User: How can an antibody grip a surface where greasy methionines lie right beside charged side chains? That is the problem at this site on a periplasmic copper-binding protein from Pseudomonadota.

The target: MVKGEVKKIDEPAGKITMKHGPIKNLDMDEDGMTMVFRVQDPAMLKQVKVGDKVQFQAERATAGITVTKIEKQK

The starting Fv: VH: EVQLVESGGGLVQPGRSLRLSCTASGFTFSDYIMDWVRQAPGKGLEWVAEIEKKSKNYHTEYAESVKGRFTISRDDSKSIVYLQMNSLRTEDTALYYCTRGKLSEEYPGLPYGFGVWGKGTTVTVSS VL: DIQMTQSPSSVSASVGDRVTITCRASQSVLKFLNWYQQKPGKAPKLLIYKASNLQSGVPSRFSGSGSGTDFTLTISSLQPEDFASYFCQQDLHEGITFGGGTKVEME

Structure prediction before any mutation:
């Protein structure tokens, strides 16, 4: 699971912008990067809001990165 | 031998439709993300569309210039990826390449660029 | 979309010259930057992936460097078969964008 902070939610587009830690399984080793992610299930966007600290899993295709699991941190 | 062979190009009028096909051989087609990339005459490369594997629910992405007009699809049983092009415009005139991602051995399933390209098929949209 | 700016747009060079081509991204792409060679009438060929890794079968005179926003492709000693167009491409951010290309031509 990767640590993140929700910066923007675009429900119509199925996208979430997060500032996040390293995503080692995607060969992304930089900390504190802000990126736009797609979500695998639109319902994920209803579980979080801007400012939330989260942990998530993601997968990478050539054209973008998709969140496959997301949950609020305590 | 890994091969990608595109077909279905031709001369069409603006507003018409064409369907491109890309037949793949020499590899396990269902394991790969597939893309279309185009090149207008004398111009650079422009990515068009991408379709994911079945395990990723065949998720698709499109360049903004074609979104709503083009549809990428695949038939894993035939090892074919398609590009349905509707409402064609003169600016869609290009050589259309089918591509397969290069996969990482260190990070299984992680793509790094386009390692395999077809020869392309030409689409000309002209009055 | 991330914009990829290549320079120069063309270069005239002779066999044996050192040729350097640059690619700049409008936002950091980390090391997710690939280079392609394209000869007239042919499909592009992957040369370098992940900024600095040579694709199998690519001669060692080709090298890539950089990370973040600034990347370089270098041909240490230009050969006759290297007169071609070269394109950079990012695949980190949503979408896929190519640079505008650099044409390396005989002086």
């Amino acid at each position: 699971m990767v640590k993140g902070e929700v910066k923007k939610i675009d429900e119509p587009a199925g996208k979430i912008t997060m500032k996040h830690g390293p995503i080692k399984n995607l060969d992304m080793d930089e900390d504190g990067m802000t990126m736009v992610f797609r979500v695998q299930d639109p319902a994920m966007l209803k579980q979080v809001k801007v400012g939330d600290k989260v942990q998530f899993q993601a997968e990478r295709a050539t054209a973008g990165i998709t969140v496959t699991k997301i949950e609020k941190q305590k | 031998e890994v091969q990608l062979v595109e077909s279905g190009g031709g001369l069409v009028q603006p507003g018409r439709s064409l369907r491109l096909s890309c037949t793949a051989s020499g590899f396990t087609f269902s394991d790969y993300i597939m893309d279309w990339v185009r090149q207008a005459p004398g111009k650079g490369l422009e990515w068009v569309a991408e379709i994911e594997k079945k395990s990723k629910n065949y998720h698709t992405e499109y360049a903004e210039s074609v979104k709503g007009r083009f549809t990428i699809s695949r038939d894993d049983s035939k090892s074919i990826v398609y590009l349905q092009m509707n409402s064609l415009r003169t600016e869609d005139t290009a050589l259309y390449y089918c591509t397969r991602g290069k996969l990482s051995e260190e990070y299984p399933g992680l793509p790094y660029g386009f390692g395999v390209w077809g020869k392309g098929t030409t689409v000309t949209v002209s009055s | 979309d991330i914009q990829m700016t290549q320079s120069p747009s063309s270069v005239s060079a002779s066999v044996g010259d050192r040729v350097t081509i640059t690619c700049r991204a409008s936002q950091s792409v980390l090391k997710f930057l690939n280079w392609y060679q394209q000869k007239p009438g042919k499909a592009p060929k992957l040369l370098i992936y992940k900024a600095s890794n040579l694709q199998s079968g690519v001669p060692s005179r080709f090298s890539g460097s950089g990370s973040g926003t600034d990347f370089t492709l270098t041909i240490s000693s230009l050969q006759p078969e290297d007169f071609a167009s070269y394109f950079c491409q990012q695949d980190l951010h949503e979408g896929i964008t190519f640079g505008g290309g650099t044409k390396v031509e005989m002086e």

Advisor: It has to cover the nonpolar atoms while leaving each charge with a partner or access to water. All the structures and binding effects discussed here are computed, not measured. Binder residues carry H: or L: for the heavy or light chain, and unprefixed residues belong to the target. Numbering runs sequentially along each chain and follows no antibody scheme. Each candidate is built on and compared with the running best, initially the starting Fv.

User: What happens with H:Y112D and L:I96A together?

Advisor: H:Y112 in CDR-H3 hydrogen-bonds to D27, while L:I96 in CDR-L3 rests against T62 and A63. The pair is expected to reduce affinity sharply. No reliable binding pose emerges, so neither substitution can be singled out.

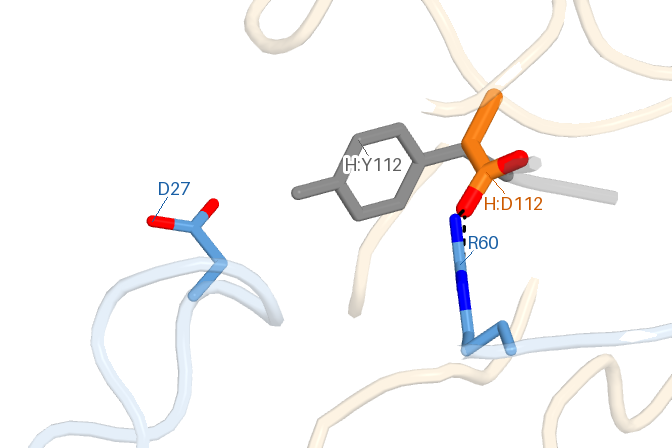
H:Y112D near D27 and R60, with the old side chain gray, the new one orange and target residues blue. Throughout, dashed lines are the polar contacts of just the one model drawn; only those that persist from model to model count as bonds in the text.

User: What about L:F32V?

Advisor: This CDR-L1 phenylalanine lies against D27, M28 and R60. A large reduction in affinity is expected. The model cannot place this candidate with confidence, but valine is plausibly too small to span the surface that the ring covers.

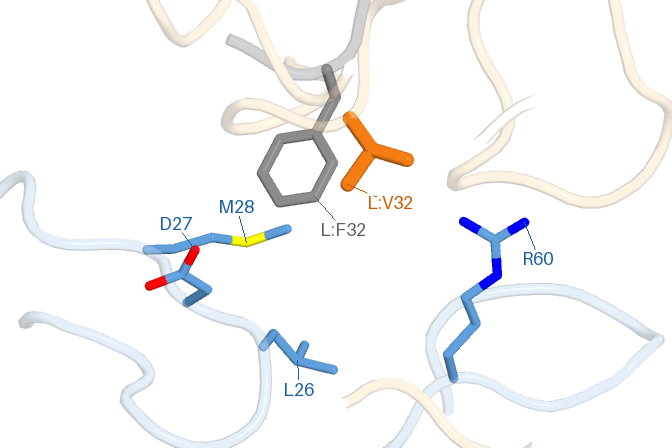
L:F32V beside target residues L26, D27, M28 and R60.

User: How does L:L92I fare?

Advisor: L:L92 in CDR-L3 contacts the methionine patch of M28, M33 and M35. Isoleucine is expected to reduce affinity. It keeps only M28, and some heavy-chain packing is lost too. Branching closer to the backbone probably fits this patch less well, despite similar hydrophobicity.

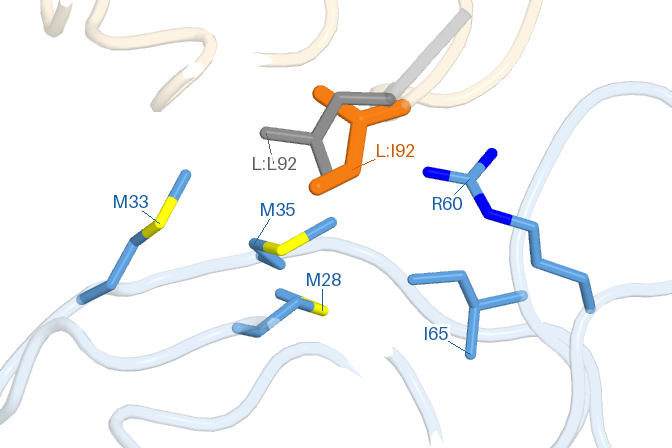
L:L92I among M28, M33, M35, R60 and I65.

User: And H:K56R combined with H:Y112F?

Advisor: H:K56 in CDR-H2 forms a salt bridge with E59, and H:Y112 has its hydrogen bond to D27. Predicted affinity stays about the same. Arginine preserves the bridge, while phenylalanine loses the hydrogen bond and just grazes R60. New salt bridges, from H:E52 to R38 and H:E61 to K15, bring no net advantage.

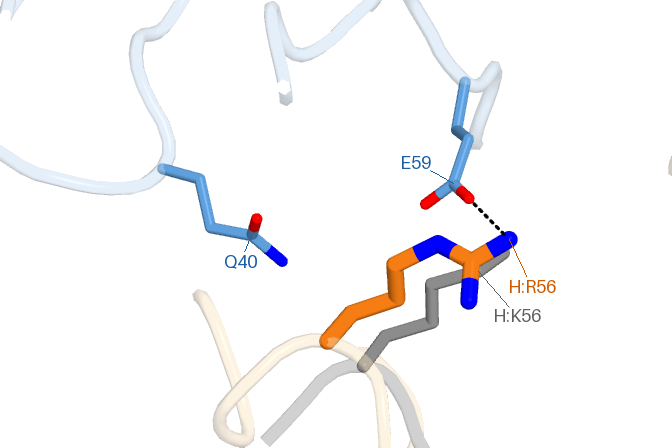
H:K56R with Q40 and E59.

User: What does H:K56R do alone?

Advisor: The lysine both leans on E59 and pairs with its charge. Replacing it is expected to leave affinity essentially unchanged. Arginine does the same jobs and adds a hydrogen bond to the R60 backbone, so the two cations seem interchangeable here. The start remains the running best.

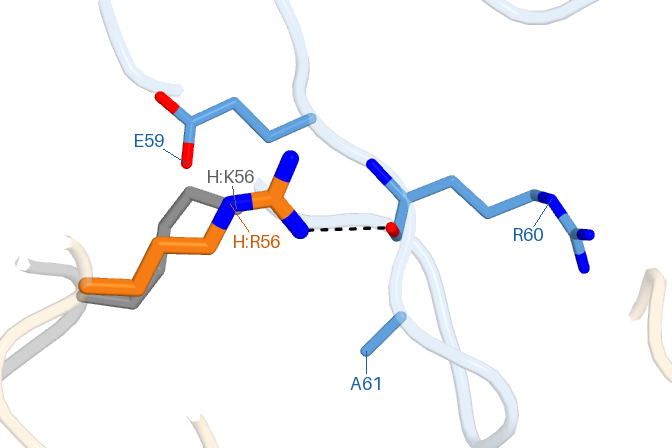
H:K56R beside E59, R60 and A61.

User: What about H:L110W?

Advisor: This CDR-H3 leucine touches the target's L26 and R60. Little change in affinity is expected. Tryptophan keeps R60 but gives up L26, and neighbouring H:P111 loses its backbone hydrogen bond to R60. The contacts do not explain why these losses cost so little.

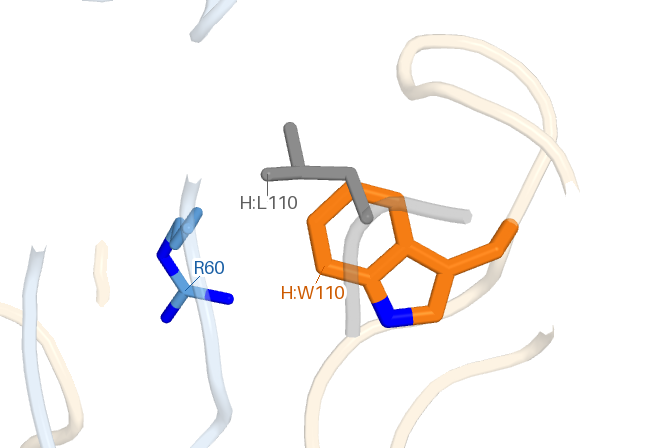
H:L110W near R60, with the old binder laid onto the new pose.

User: What does H:I33D do?

Advisor: H:I33 in CDR-H1 sits against A61. Aspartate is expected to enhance affinity, and this candidate becomes the running best. The new side chain hardly reaches A61, so the benefit may be indirect. H:E52 gains a salt bridge with R38, H:Y107 hydrogen-bonds to D27, and H:K56 trades its E59 contacts for a hydrogen bond to the R60 backbone.

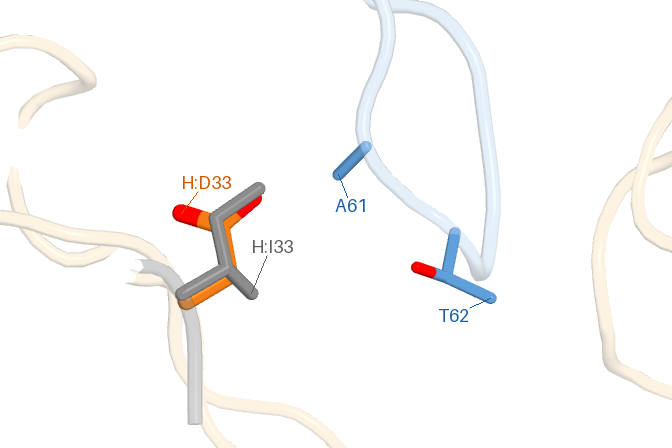
H:I33D next to A61 and T62.

User: How about L:E94D with L:I96R?

Advisor: In CDR-L3, L:E94 lies along K15 and V36 and pairs with the charge of K15, while L:I96 meets T62 and A63. Together the substitutions are expected to reduce affinity greatly, and no dependable pose is found. A long cation may be hard to accommodate against T62 and A63, though the shortened acid could also contribute.

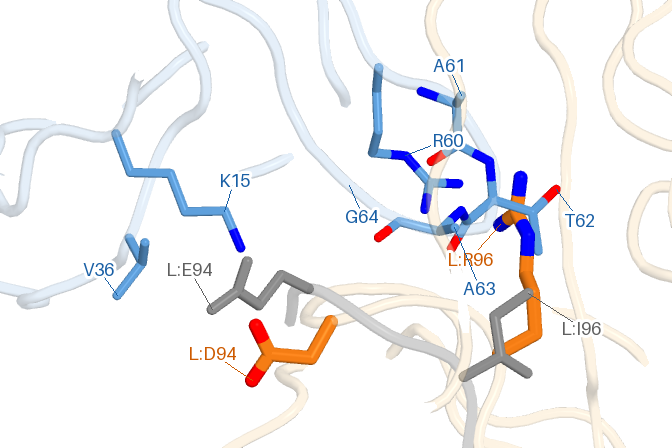
L:E94D and L:I96R laid onto the earlier design's pose, near K15, V36 and R60 through G64.

User: And H:Y112D without a partner substitution?

Advisor: In the running best, the tyrosine both touches D27 and hydrogen-bonds to it. Aspartate is expected to reduce affinity. It forms a salt bridge with R60, and polar contacts appear elsewhere, but both this position and H:Y107 let go of D27. An acid so near D27 may cost more than the new bridge repays.

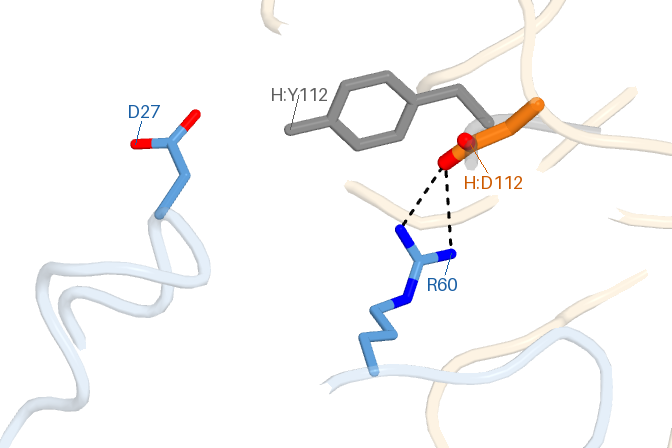
H:Y112D with D27 and R60.

User: What comes of L:F32N?

Advisor: The ring here still covers D27, M28 and R60. With asparagine, affinity is expected to be much reduced. It merely brushes R60, and L:D91 loses contact with T62. Since both valine and asparagine do poorly, the broad aromatic face is probably what counts.

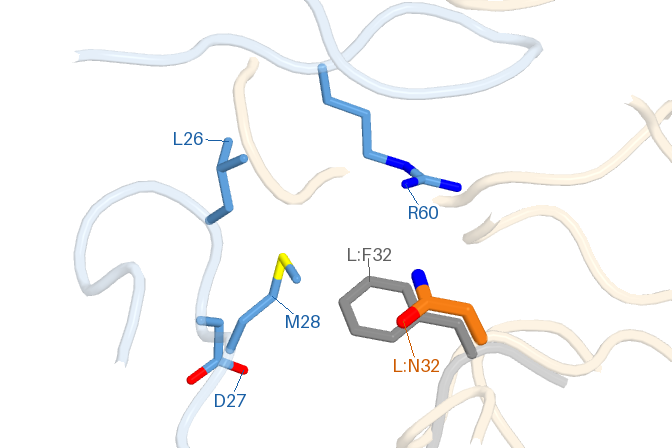
L:F32N beside target residues L26, D27, M28 and R60.

User: What about L:H93Y?

Advisor: This CDR-L3 histidine rests on M35. The substitution is expected to reduce affinity markedly. Yet tyrosine also rests on M35, and L:D91 gains a salt bridge with R60, so the contacts leave this result unexplained.

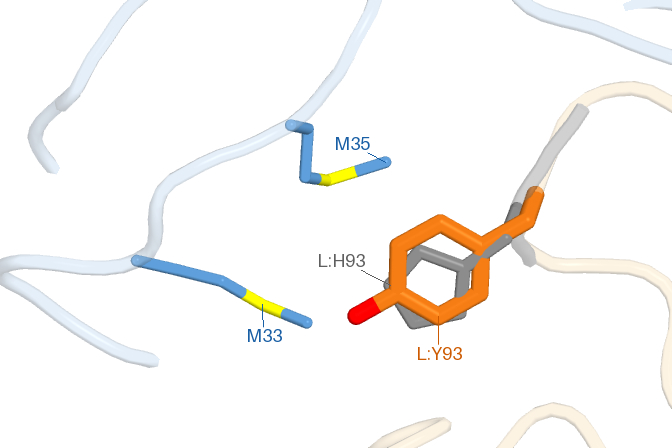
L:H93Y near M33 and M35.

User: How does L:I96Y compare?

Advisor: The isoleucine nestles against T62 and A63. A steep reduction in affinity is expected. Tyrosine contacts A63 and G64 and hydrogen-bonds to their backbone, but the pose shifts: H:Y107 loses its packing against D27, and H:L110 leaves the target's L26 and R60. The larger ring probably pushes the partners out of register.

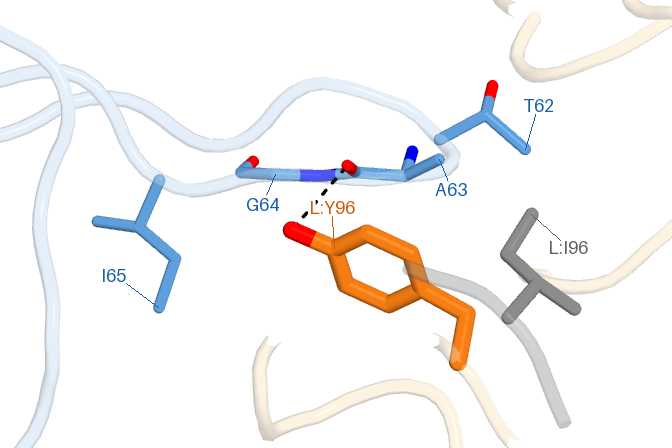
L:I96Y alongside T62, A63, G64 and I65.

User: And H:G101P?

Advisor: This CDR-H3 glycine has no consistent contact with the target. Proline is expected to enhance affinity, and it joins H:I33D in the running best. It only skims T62, while L:D91 gains a salt bridge with R60 and H:K56 settles against E59, although H:E52 also comes near that like-charged glutamate. Proline restricts the backbone, so it may hold the loop in a useful shape.

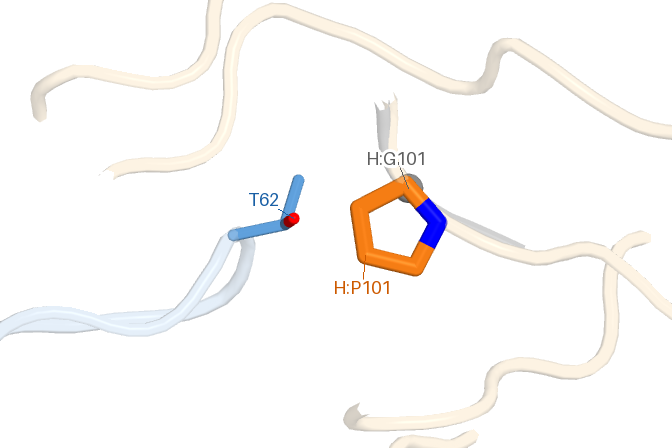
H:G101P near T62.

User: What happens with H:F114L and L:E94I?

Advisor: H:F114 in CDR-H3 presses on T62, and L:E94 touches V36 and forms a salt bridge with K15. The pair is expected to enhance affinity, so both are carried forward. The leucine scarcely meets T62, while the isoleucine gives up the bridge and lies against K15, V36 and R38. Elsewhere, H:N57 reaches Q40 and H:P111 gains a backbone hydrogen bond to R60, though some CDR-H3 packing is lost. Isoleucine may suit V36 and the hydrocarbon stems of K15 and R38, but the credit cannot be divided between the substitutions.

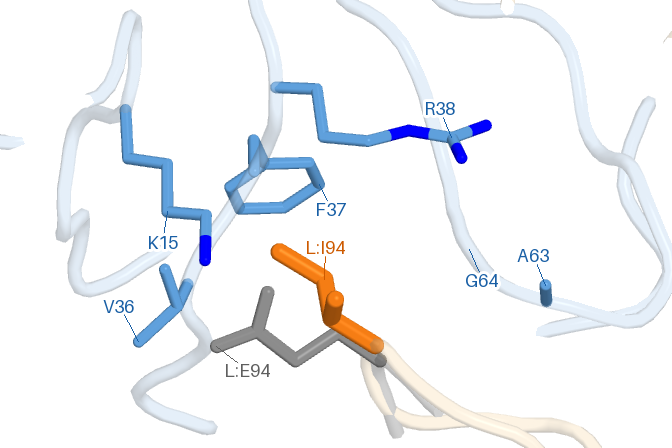
L:E94I with K15, V36, F37 and R38.

User: What does L:I94W do from there?

Advisor: L:I94 spans K15, V36 and R38. Tryptophan is expected to reduce affinity, so isoleucine stays. The ring keeps K15 and R38 but misses V36, which suggests that a compact side chain fits between them better.

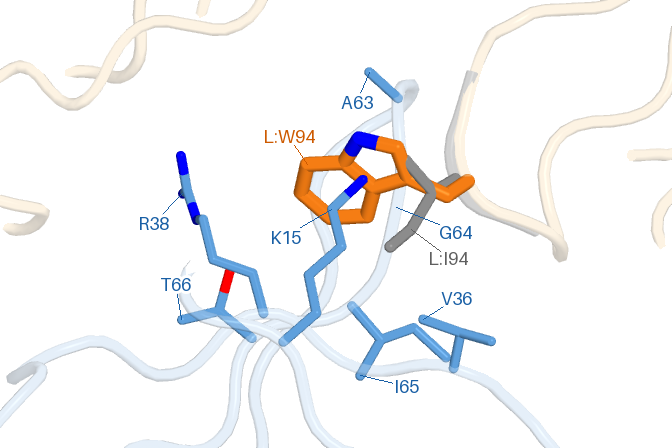
L:I94W among K15, V36, R38 and A63 through T66.

User: How about L:L92D?

Advisor: In the running best, this leucine contacts M28 and M35. The substitution is expected to reduce affinity severely. Aspartate leaves both methionines and engages R60 through a salt bridge and a backbone hydrogen bond. As with isoleucine at this position, poorer coverage of the methionines is the likely cost.

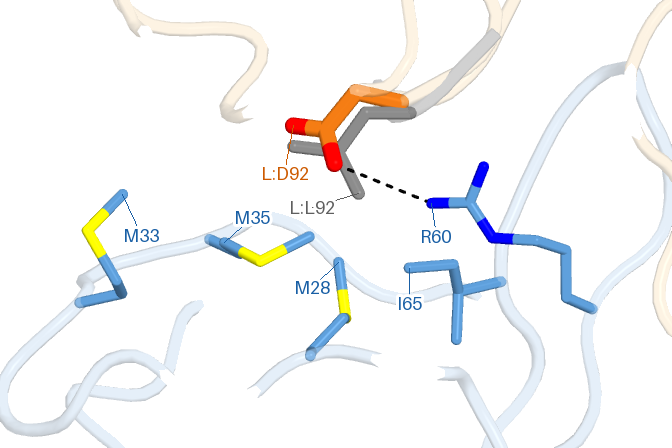
L:L92D among M28, M33, M35, R60 and I65.

User: And H:Y112F by itself?

Advisor: The tyrosine still lies against D27 and hydrogen-bonds to it. No appreciable change in affinity is expected, and the running best stands. Phenylalanine makes only glancing contact with D27 and R60, while H:L110 regains R60. The hydroxyl therefore appears dispensable.

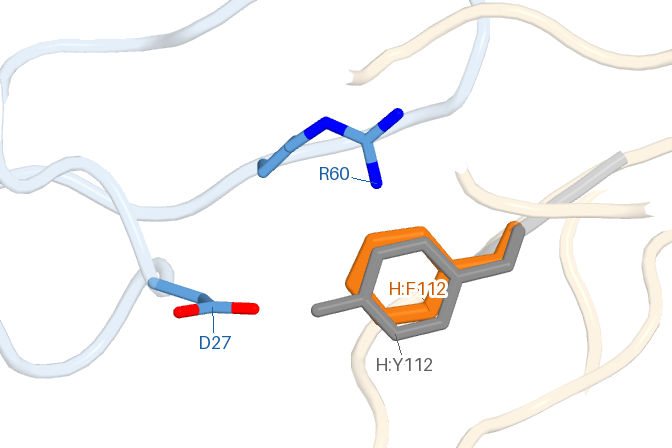
H:Y112F beside D27 and R60.

User: Which candidate comes out best overall?

Advisor: It is the one carrying H:I33D, H:G101P, H:F114L and L:E94I. Together these are expected to enhance affinity greatly over the start, and the interface is modelled with confidence.

Its sequence: VH: EVQLVESGGGLVQPGRSLRLSCTASGFTFSDYDMDWVRQAPGKGLEWVAEIEKKSKNYHTEYAESVKGRFTISRDDSKSIVYLQMNSLRTEDTALYYCTRPKLSEEYPGLPYGLGVWGKGTTVTVSS VL: DIQMTQSPSSVSASVGDRVTITCRASQSVLKFLNWYQQKPGKAPKLLIYKASNLQSGVPSRFSGSGSGTDFTLTISSLQPEDFASYFCQQDLHIGITFGGGTKVEME

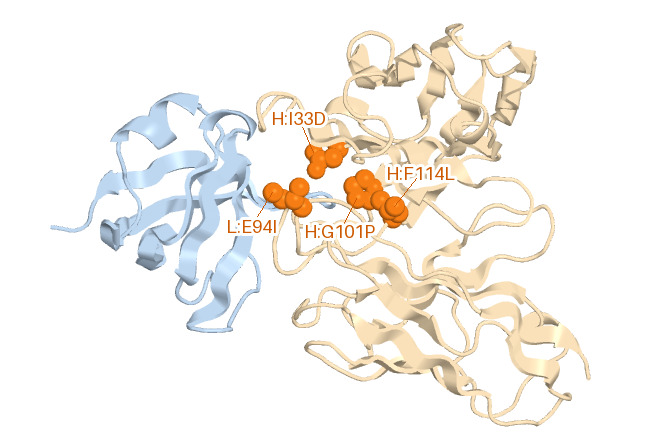
The whole final complex, with the target pale blue, the binder pale orange and side chains that differ from the start as orange spheres.

User: So what does this target want from a binder?

Advisor: The predictions favor a closely fitted light chain: an aromatic ring at L:F32 over D27, M28 and R60, leucine at L:L92 on the methionines, histidine at L:H93, and compact hydrophobic side chains at L:I94 and L:I96. Around these, L:K50 pairs with D27, L:D91 with R60, and H:E52 and H:E61 with R38, while H:E50 and L:G95 hydrogen-bond to the backbone of the loop containing T62 and A63. Those polar roles rest on the modelled structure alone, since no candidate varies them.

In the heavy chain, the predictions favor H:D33 and H:P101, which hardly touch the target, and H:L114 in company with L:I94. They tolerate arginine at H:K56, tryptophan at H:L110 and phenylalanine at H:Y112.

They argue against shrinking L:F32, changing the branching of L:L92, putting larger rings at L:H93, L:I94 or L:I96, and placing aspartate at L:L92 or H:Y112, where a new salt bridge to R60 does not appear to make up for what is lost.